Engineer: The target is peptide methionine sulfoxide reductase MsrA from Clostridia: MNAYFACGCFWCITPVFIENGAQRVTCGYCGGAEENPGYAEVKAQLTSHRETVELEYDETRVSFADLCDVFLANVDPTDGGGQFIDRGRSYTLAVYYSDERERSVAAAKIAEWEKANGAKAHIALEPLGRFYPAEEEHQDYYKKEPESFAREMRESGREKKLKNI

The starting design is an 89-residue minibinder: MTPEEAIEELLEEVLDDPELARMFAEVAEIYLEALDRPGTEEENEEVVRRVQEINANYPEEVRREIARLLAEIDDARLQEKYARRRREQ

The predicted pose of the binder on its target:
């Protein structure tokens, strides 16, 4: 099974999903109209794509609903302009659903979050279009550059936000 | 280095290619307006729409090179933001 979440910086969220049941996480771009986007275009906000992770998972071990819970616990849904230090559309939140079941589950999880928090969730809920894998250097960044990754988590503000939960 | 200073340096690097220089000049002001202020979803979509209108006038190769140059400016901007957060802590 594959699931698709835009969580802001796709480096930062990769180990989170691995630790929470994803068998594979692929960083990429999704939700925009531009074909064959590159990292430079997306980072510069010159496309309508979001940084997105493709999660491969075994639905007998973890559900799509469980992955939605992981997603919501590891982002700031009150932020419609990006995530933490990362500003711009490419860093905004979305769930890209493959069918009506996924749409319904994600919609319910978002509504539950809104009720529990008394706030609007700035999360786009859109049909899955084409997912474009990012360049190989962006895959498993937390393993390739662990000190740089740890610095990014501390200095971006994401680590501090997550610890308050 | 400020994002404005980075833009000036990168523009000088592309002046030998008139098409790159023209496109870079057209998008640089929009880029500075968009990425140096808090964005709402609506503001971010407006920036994308404005840039897409410009993109329609250039070959894909020119657009991709401009995006690469702007990503370098964004790296400089992000490093300045990290430095400010360290000083504020």
């Amino acid at each position: 099974m594959n699931a698709y979440f835009a969580c802001g910086c796709f480096w930062c969220i990769t180990p989170v999903f691995i630790e929470n049941g994803a068998q594979r996480v692929t960083c990429g771009y999704c939700g925009g109209a531009e074909e064959n986007p590159g990292y430079a275009e997306v980072k510069a906000q010159l496309t309508s794509h979001r940084e997105t992770v493709e999660l491969e998972y075994d639905e007998t071990r973890v559900s799509f609903a469980d992955l939605c819970d992981v997603f919501l616990a590891n982002v700031d849904p009150t932020d419609g302009g990006g995530q933490f230090i990362d500003r711009g559309r490419s860093y905004t939140l979305a769930v890209y659903y493959s069918d009506e079941r996924e749409r319904s589950v994600a919609a319910a999880k978002i509504a539950e979050w809104e009720k529990a928090n008394g706030a609007k969730a700035h999360i786009a809920l859109e049909p899955l279009g084409r997912f474009y894998p990012a360049e190989e250097e962006h895959q498993d960044y937390y393993k390739k550059e662990p000190e740089s990754f740890a610095r990014e988590m501390r200095e971006s503000g994401r680590e501090k936000k997550l610890k308050n939960i | 280095m400020t994002p404005e200073e980075a833009i000036e340096e990168l523009l000088e690097e592309v002046l030998d290619d008139p098409e790159l220089a023209r496109m870079f000049a057209e998008v640089a002001e929009i880029y500075l307006e968009a990425l140096d202020r808090p964005g709402t979803e609506e503001e971010n979509e407006e920036v994308v729409r404005r840039v897409q209108e410009i993109n329609a006038n250039y070959p894909e190769e020119v657009r991709r090179e401009i995006a690469r140059l702007l990503a370098e400016i964004d790296d400089a901007r992000l490093q300045e933001k990290y430095a400010r957060r360290r000083r504020e802590q």

How does it sit?

Analyst: All structures and outcomes here are computed, with no experiment behind them. Binder helices 2 and 3 cover target A44 to L46, and helix 3 also reaches target R89. Helix 4 runs past target A40, E41 and K43 to loop residue I85 and helical E152 and E155.

Engineer: Rank N44K+E45L+R64F+L78A against the incumbent, our best design so far, for predicted binding.

Analyst: In helix 3, N44 touches target G88 and R89, and E45 pairs with that arginine. In helix 4, R64 bonds to target E41 and the N36 backbone, while L78 meets target I85. The incumbent is predicted to bind more strongly. The variant cannot be placed reliably, perhaps because hydrophobic side chains replace salt bridges.

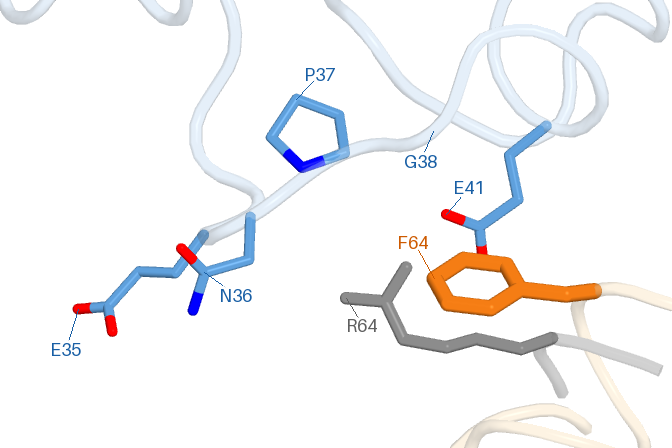
R64F near target N36 and E41, with the old side chain gray, the new orange and target residues blue. Dashes in these pictures mark polar contacts in a single prediction; some don't hold up in repeat predictions, and the text doesn't count them.

Engineer: Would you expect L78Y+Q79E to loosen the hold?

Analyst: On helix 4, L78 touches target I85, while Q79 has no steady partner. The predicted hold tightens, making this the incumbent. Y78 hydrogen-bonds to target D86, and E79 forms a salt bridge with target R151. Either polar pairing could explain the gain.

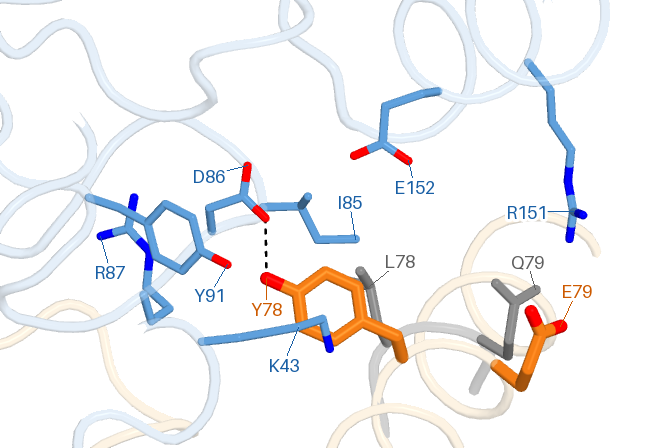
L78Y+Q79E near target I85, D86 and R151.

Engineer: Tell me if M23H+E41D+V48L+D75Q compromises predicted binding.

Analyst: M23 in helix 2 has no lasting contact. Binder E41 hydrogen-bonds to target H122, V48 rests against target S48 and R89, and D75 pairs with target K43. Predicted binding is severely compromised, with no dependable pose. Crowding at 48 or lost charge pairing might contribute.

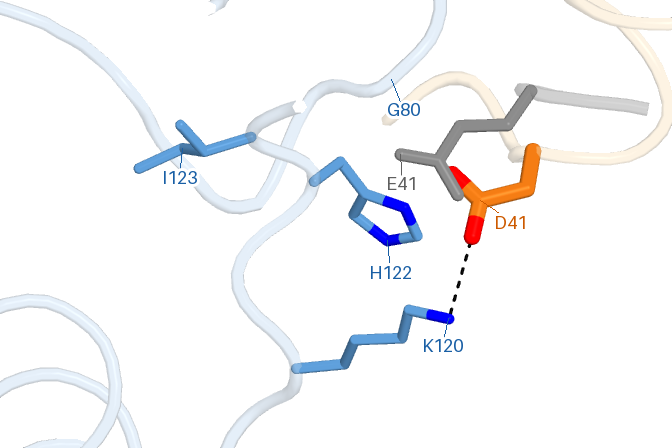
E41D near target G80 and H122.

Engineer: Does E41M+Y78S outperform the incumbent in modelled binding?

Analyst: Binder E41 and Y78 hydrogen-bond to target H122 and D86, respectively. The variant is predicted to underperform. M41 lies against target H122 and A124 without that bond, and S78 loses steady contact, probably being too short.

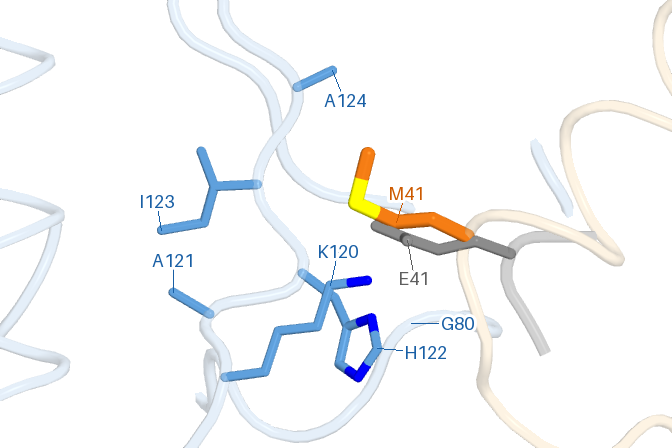
E41M near target H122 and A124.

Engineer: Tell me what P38K+E41K+E45D+A67G does to predicted affinity.

Analyst: The backbone of loop residue P38 bonds to target R87. Binder E41 and E45 engage target H122 and R89, and A67 sits against target A40 and E41. Predicted affinity is about unchanged, so the incumbent stays. K38 pairs with target D76 and K41 lies along target H122 to A124, while the shorter D45 and G67 only graze their partners. Gains may offset losses.

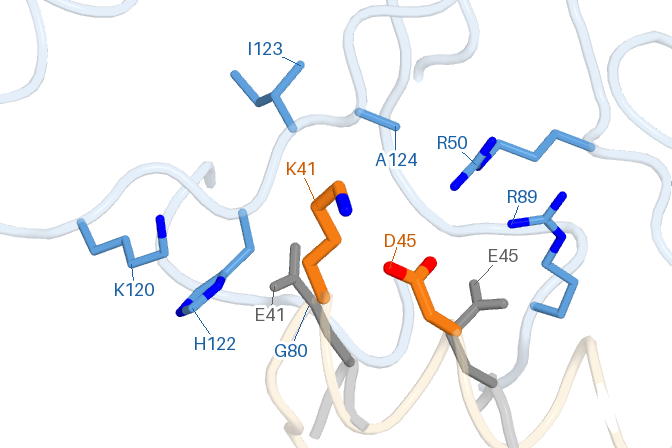
E41K+E45D near target R89 and H122.

Engineer: Which is predicted to bind more strongly, M23Q+N55F+R63K+D74N or the incumbent?

Analyst: M23 lacks a partner, N55 in helix 3 bonds to the target's L46 backbone, and R63 and D74 form salt bridges with target E41 and K43. The incumbent is predicted to be far stronger. The variant's placement is uncertain; phenylalanine's bulk or the lost charge at 74 may be responsible.

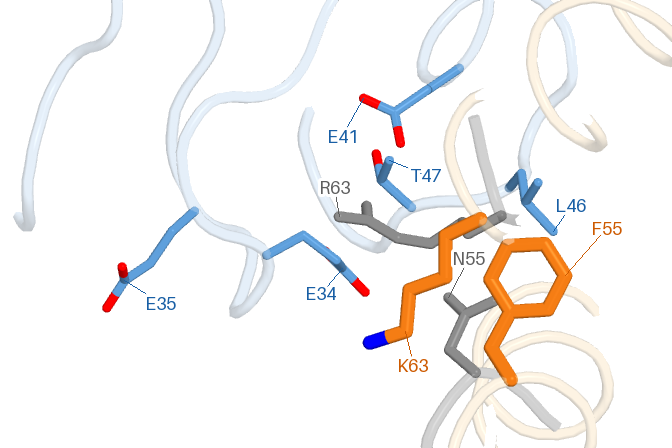
N55F+R63K laid onto the earlier design's pose, near target E41 and L46.

Engineer: Would you expect L32D+L35S+N55F+R63M to loosen the hold?

Analyst: L32 and L35 in helix 2 make no steady target contact here; N55 and R63 engage target L46 and E41. The predicted hold loosens greatly, and no trustworthy arrangement emerges. N55F recurs, but replacing leucines with polar residues could also disturb the binder's fold.

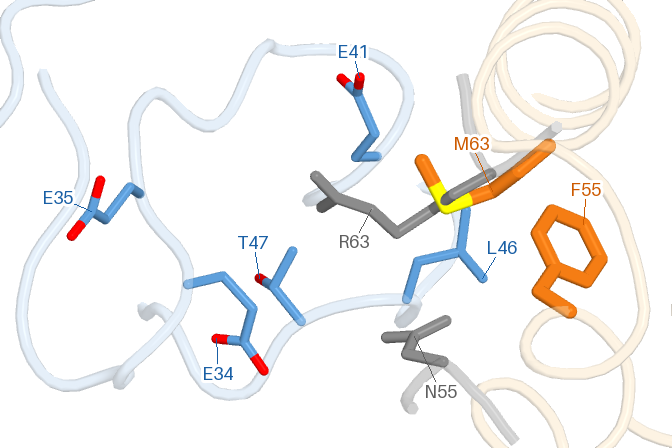
R63M+N55F near target E34, E41 and L46.

Engineer: Does A34G+D75E compromise predicted binding?

Analyst: A34 in helix 2 has no regular partner, and D75 pairs with target K43. Predicted binding is intact but no better, so the incumbent remains. Neither new residue keeps a contact, suggesting this salt bridge is dispensable, perhaps because binder D74 also pairs with that lysine.

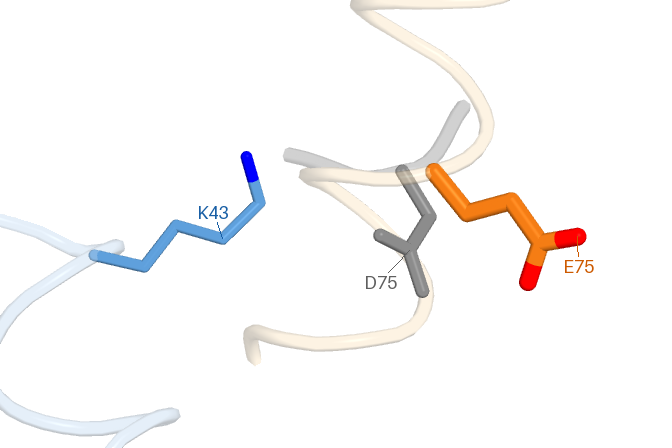
D75E near target K43.

Engineer: Is E41Q+A67K predicted to outperform the incumbent?

Analyst: Binder E41 bonds to target H122, and A67 in helix 4 touches target A40 and E41. No, it underperforms in the prediction. Q41 moves to target G80 and T92. K67 pairs with target E41 while binder R63 loses that pairing, so the lysine may merely compete for an occupied partner.

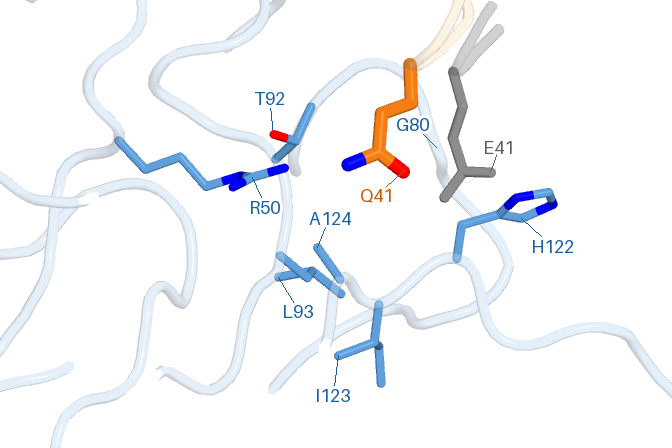
E41Q near target G80, T92 and H122.

Engineer: What does M23Q+Q52R+R63K+D74N do to computed affinity?

Analyst: M23 has no stable contact, Q52 in helix 3 hydrogen-bonds to target S48, and R63 and D74 pair with target E41 and K43. Computed affinity falls sharply, leaving no reliable pose to interpret. M23Q+R63K+D74N also appears in an earlier large loss, but neither variant isolates a cause.

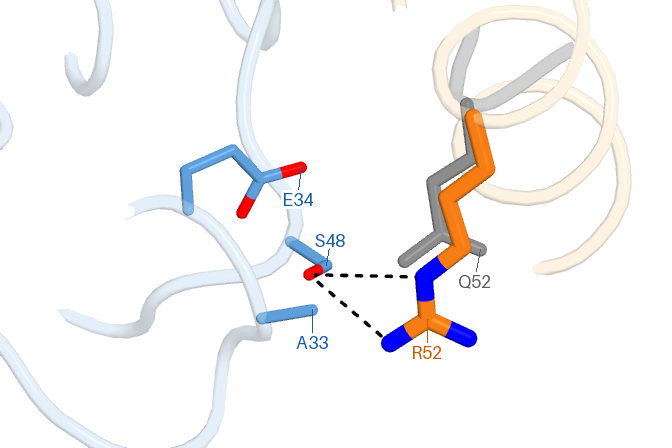
Q52R near target E34 and S48.

Engineer: Rank R63K+K81E against the incumbent for predicted binding.

Analyst: On helix 4, R63 pairs with target E41, and K81 touches target I85 and bonds to its backbone. The variant is predicted to be far stronger and becomes the incumbent. K63 only brushes target L46 and E81 stays against target I85, which hardly explains the gain. Adjustments elsewhere may matter: binder P38, V51 and N55 gain contacts with target G81, T47 and E34, respectively.

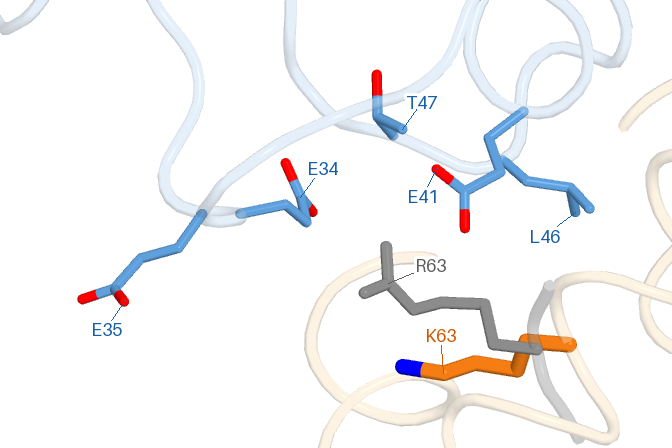
R63K near target E41 and L46.

Engineer: Would you expect G39L+Y82L to loosen the hold?

Analyst: Loop residue G39 skims target G80, G81 and H122, while Y82 in helix 4 lies against target I85, E152 and E155. Yes, the modelled hold loosens greatly. L39 just grazes target G81, L82 loses target E152, and the contacts just gained by binder P38, V51 and N55 disappear. The loop may need glycine's flexibility, or leucine may suit the acidic patch poorly.

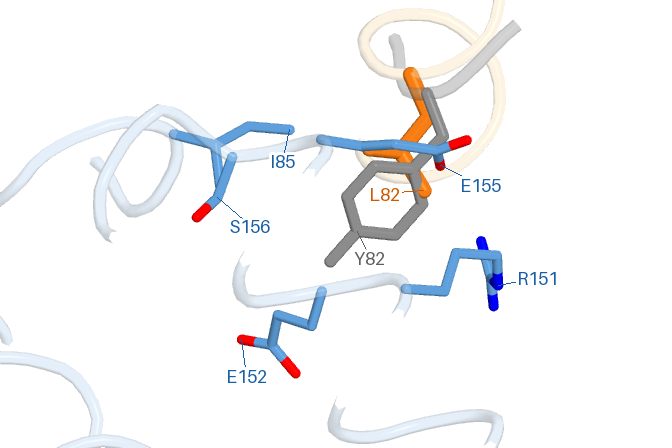
Y82L near target I85, E152 and E155.

Engineer: Tell me if V51F+E60G compromises predicted binding.

Analyst: V51 in helix 3 nestles against target L46 and T47; E60 in helix 4 sits near the like-charged target E41. Predicted binding is badly compromised. F51 shifts to target Q45 and L46, and G60 has no steady contact. A bulky ring or a helix-weakening glycine could outweigh any relief from repulsion.

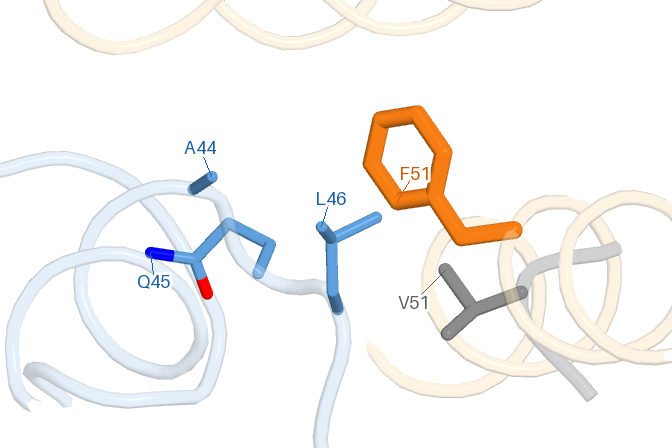
V51F near target Q45 and L46, with the old binder laid onto the new pose.

Engineer: Does V51L+N55V+Y78L+Y82K outperform the incumbent in modelled binding?

Analyst: V51 touches target L46 and T47, N55 and Y78 hydrogen-bond to target E34 and D86, and Y82 meets target I85, E152 and E155. It is predicted to outperform, and becomes the incumbent. L51 meets target Q45, V55 brushes target L46, and L78 rests on target I85. K82 keeps tyrosine's neighbors and adds a salt bridge to target E152. That charge match plausibly helps, though binder Y31 and E41 also gain bonds to the target's K43 backbone and R50.

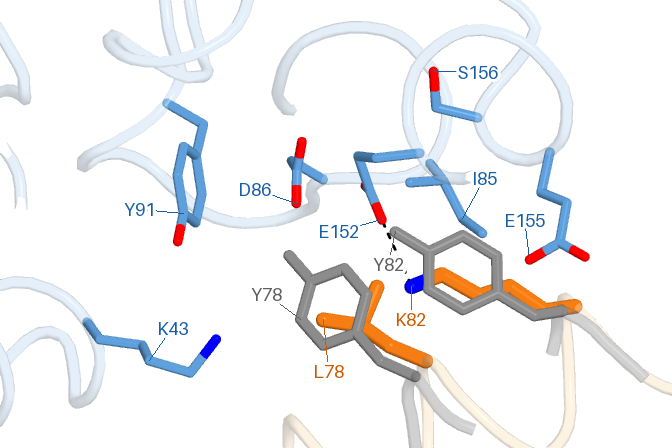
Y82K+Y78L near target I85, D86, E152 and E155.

Engineer: Tell me what L35W+N44H does to predicted affinity.

Analyst: L35 now leans on target R87, while N44 bonds to the target's G80 backbone and touches its R89. Predicted affinity drops. W35 keeps target R87, but binder R77 loses its contact there, and H44 bonds to the target's G81 backbone instead. The larger rings may fit this loop less well.

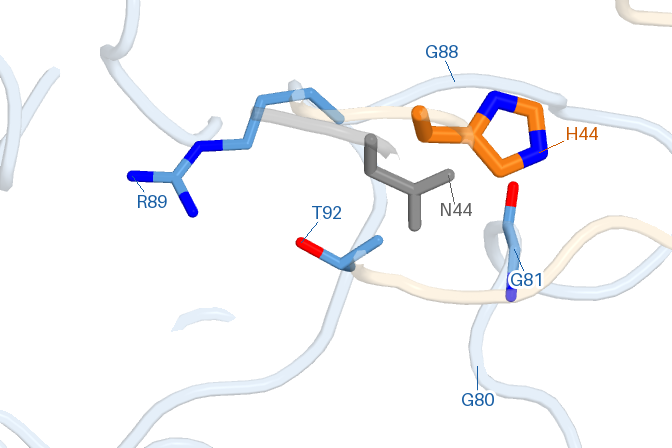
N44H near target G80, G81 and R89.

Engineer: Rank Y31Q+E41Y+Q52M+L70K against the incumbent for predicted binding.

Analyst: Y31 bonds to the target's K43 backbone and, like L70, touches target A44. Binder E41 pairs with target R50, and Q52 bonds to target E34 and the L46 backbone. The incumbent is predicted to be far stronger. The pose shifts: Q31 scarcely reaches the target, Y41 moves to target G81, R87 and G88, M52 touches target L46 and T47 without hydrogen bonds, and K70 bonds to the target's A44 backbone. Losing several polar anchors together probably lets the binder slide.

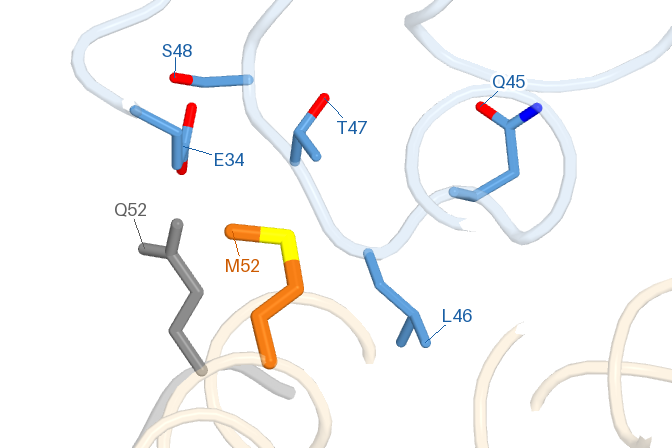
Q52M near target E34, L46 and T47.

Engineer: Which design comes out best overall?

Analyst: The one carrying V51L+N55V+R63K+Q79E+K81E+Y82K, with leucine restored at 78. It has a confidently modelled interface and is predicted to bind far better than the start: MTPEEAIEELLEEVLDDPELARMFAEVAEIYLEALDRPGTEEENEEVVRRLQEIVANYPEEVKREIARLLAEIDDARLEEEKARRRREQ

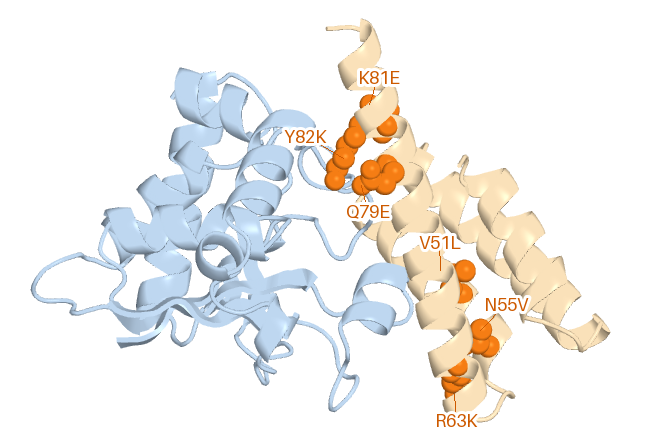
The final complex, with the target pale blue, the binder pale orange and side chains that differ from the start as orange spheres.

Engineer: What does this target want from a binder?

Analyst: The predictions favor hydrophobic cover for target A40 to T47, from binder Y31, V48, L51 and L70, with small residues at 67 and 71. Binder N44 and Q52 supply hydrogen bonds to target loops, while L78 and the long side chains at 81, 82 and 85 surround target I85. Complementary charges complete the interface: binder E41, E45 and D74 face target R50, R89 and K43, and binder K82 and R86 face target E152 and E155.

Because substitutions come in groups, individual preferences remain inferences. The predictions tolerate losing the salt bridges at binder 63 and 75. They disfavor variants with bulky rings at 35, 51 or 55, small residues at 78, leucine at 39 or 82, lysine at 67, or several polar anchors removed at once.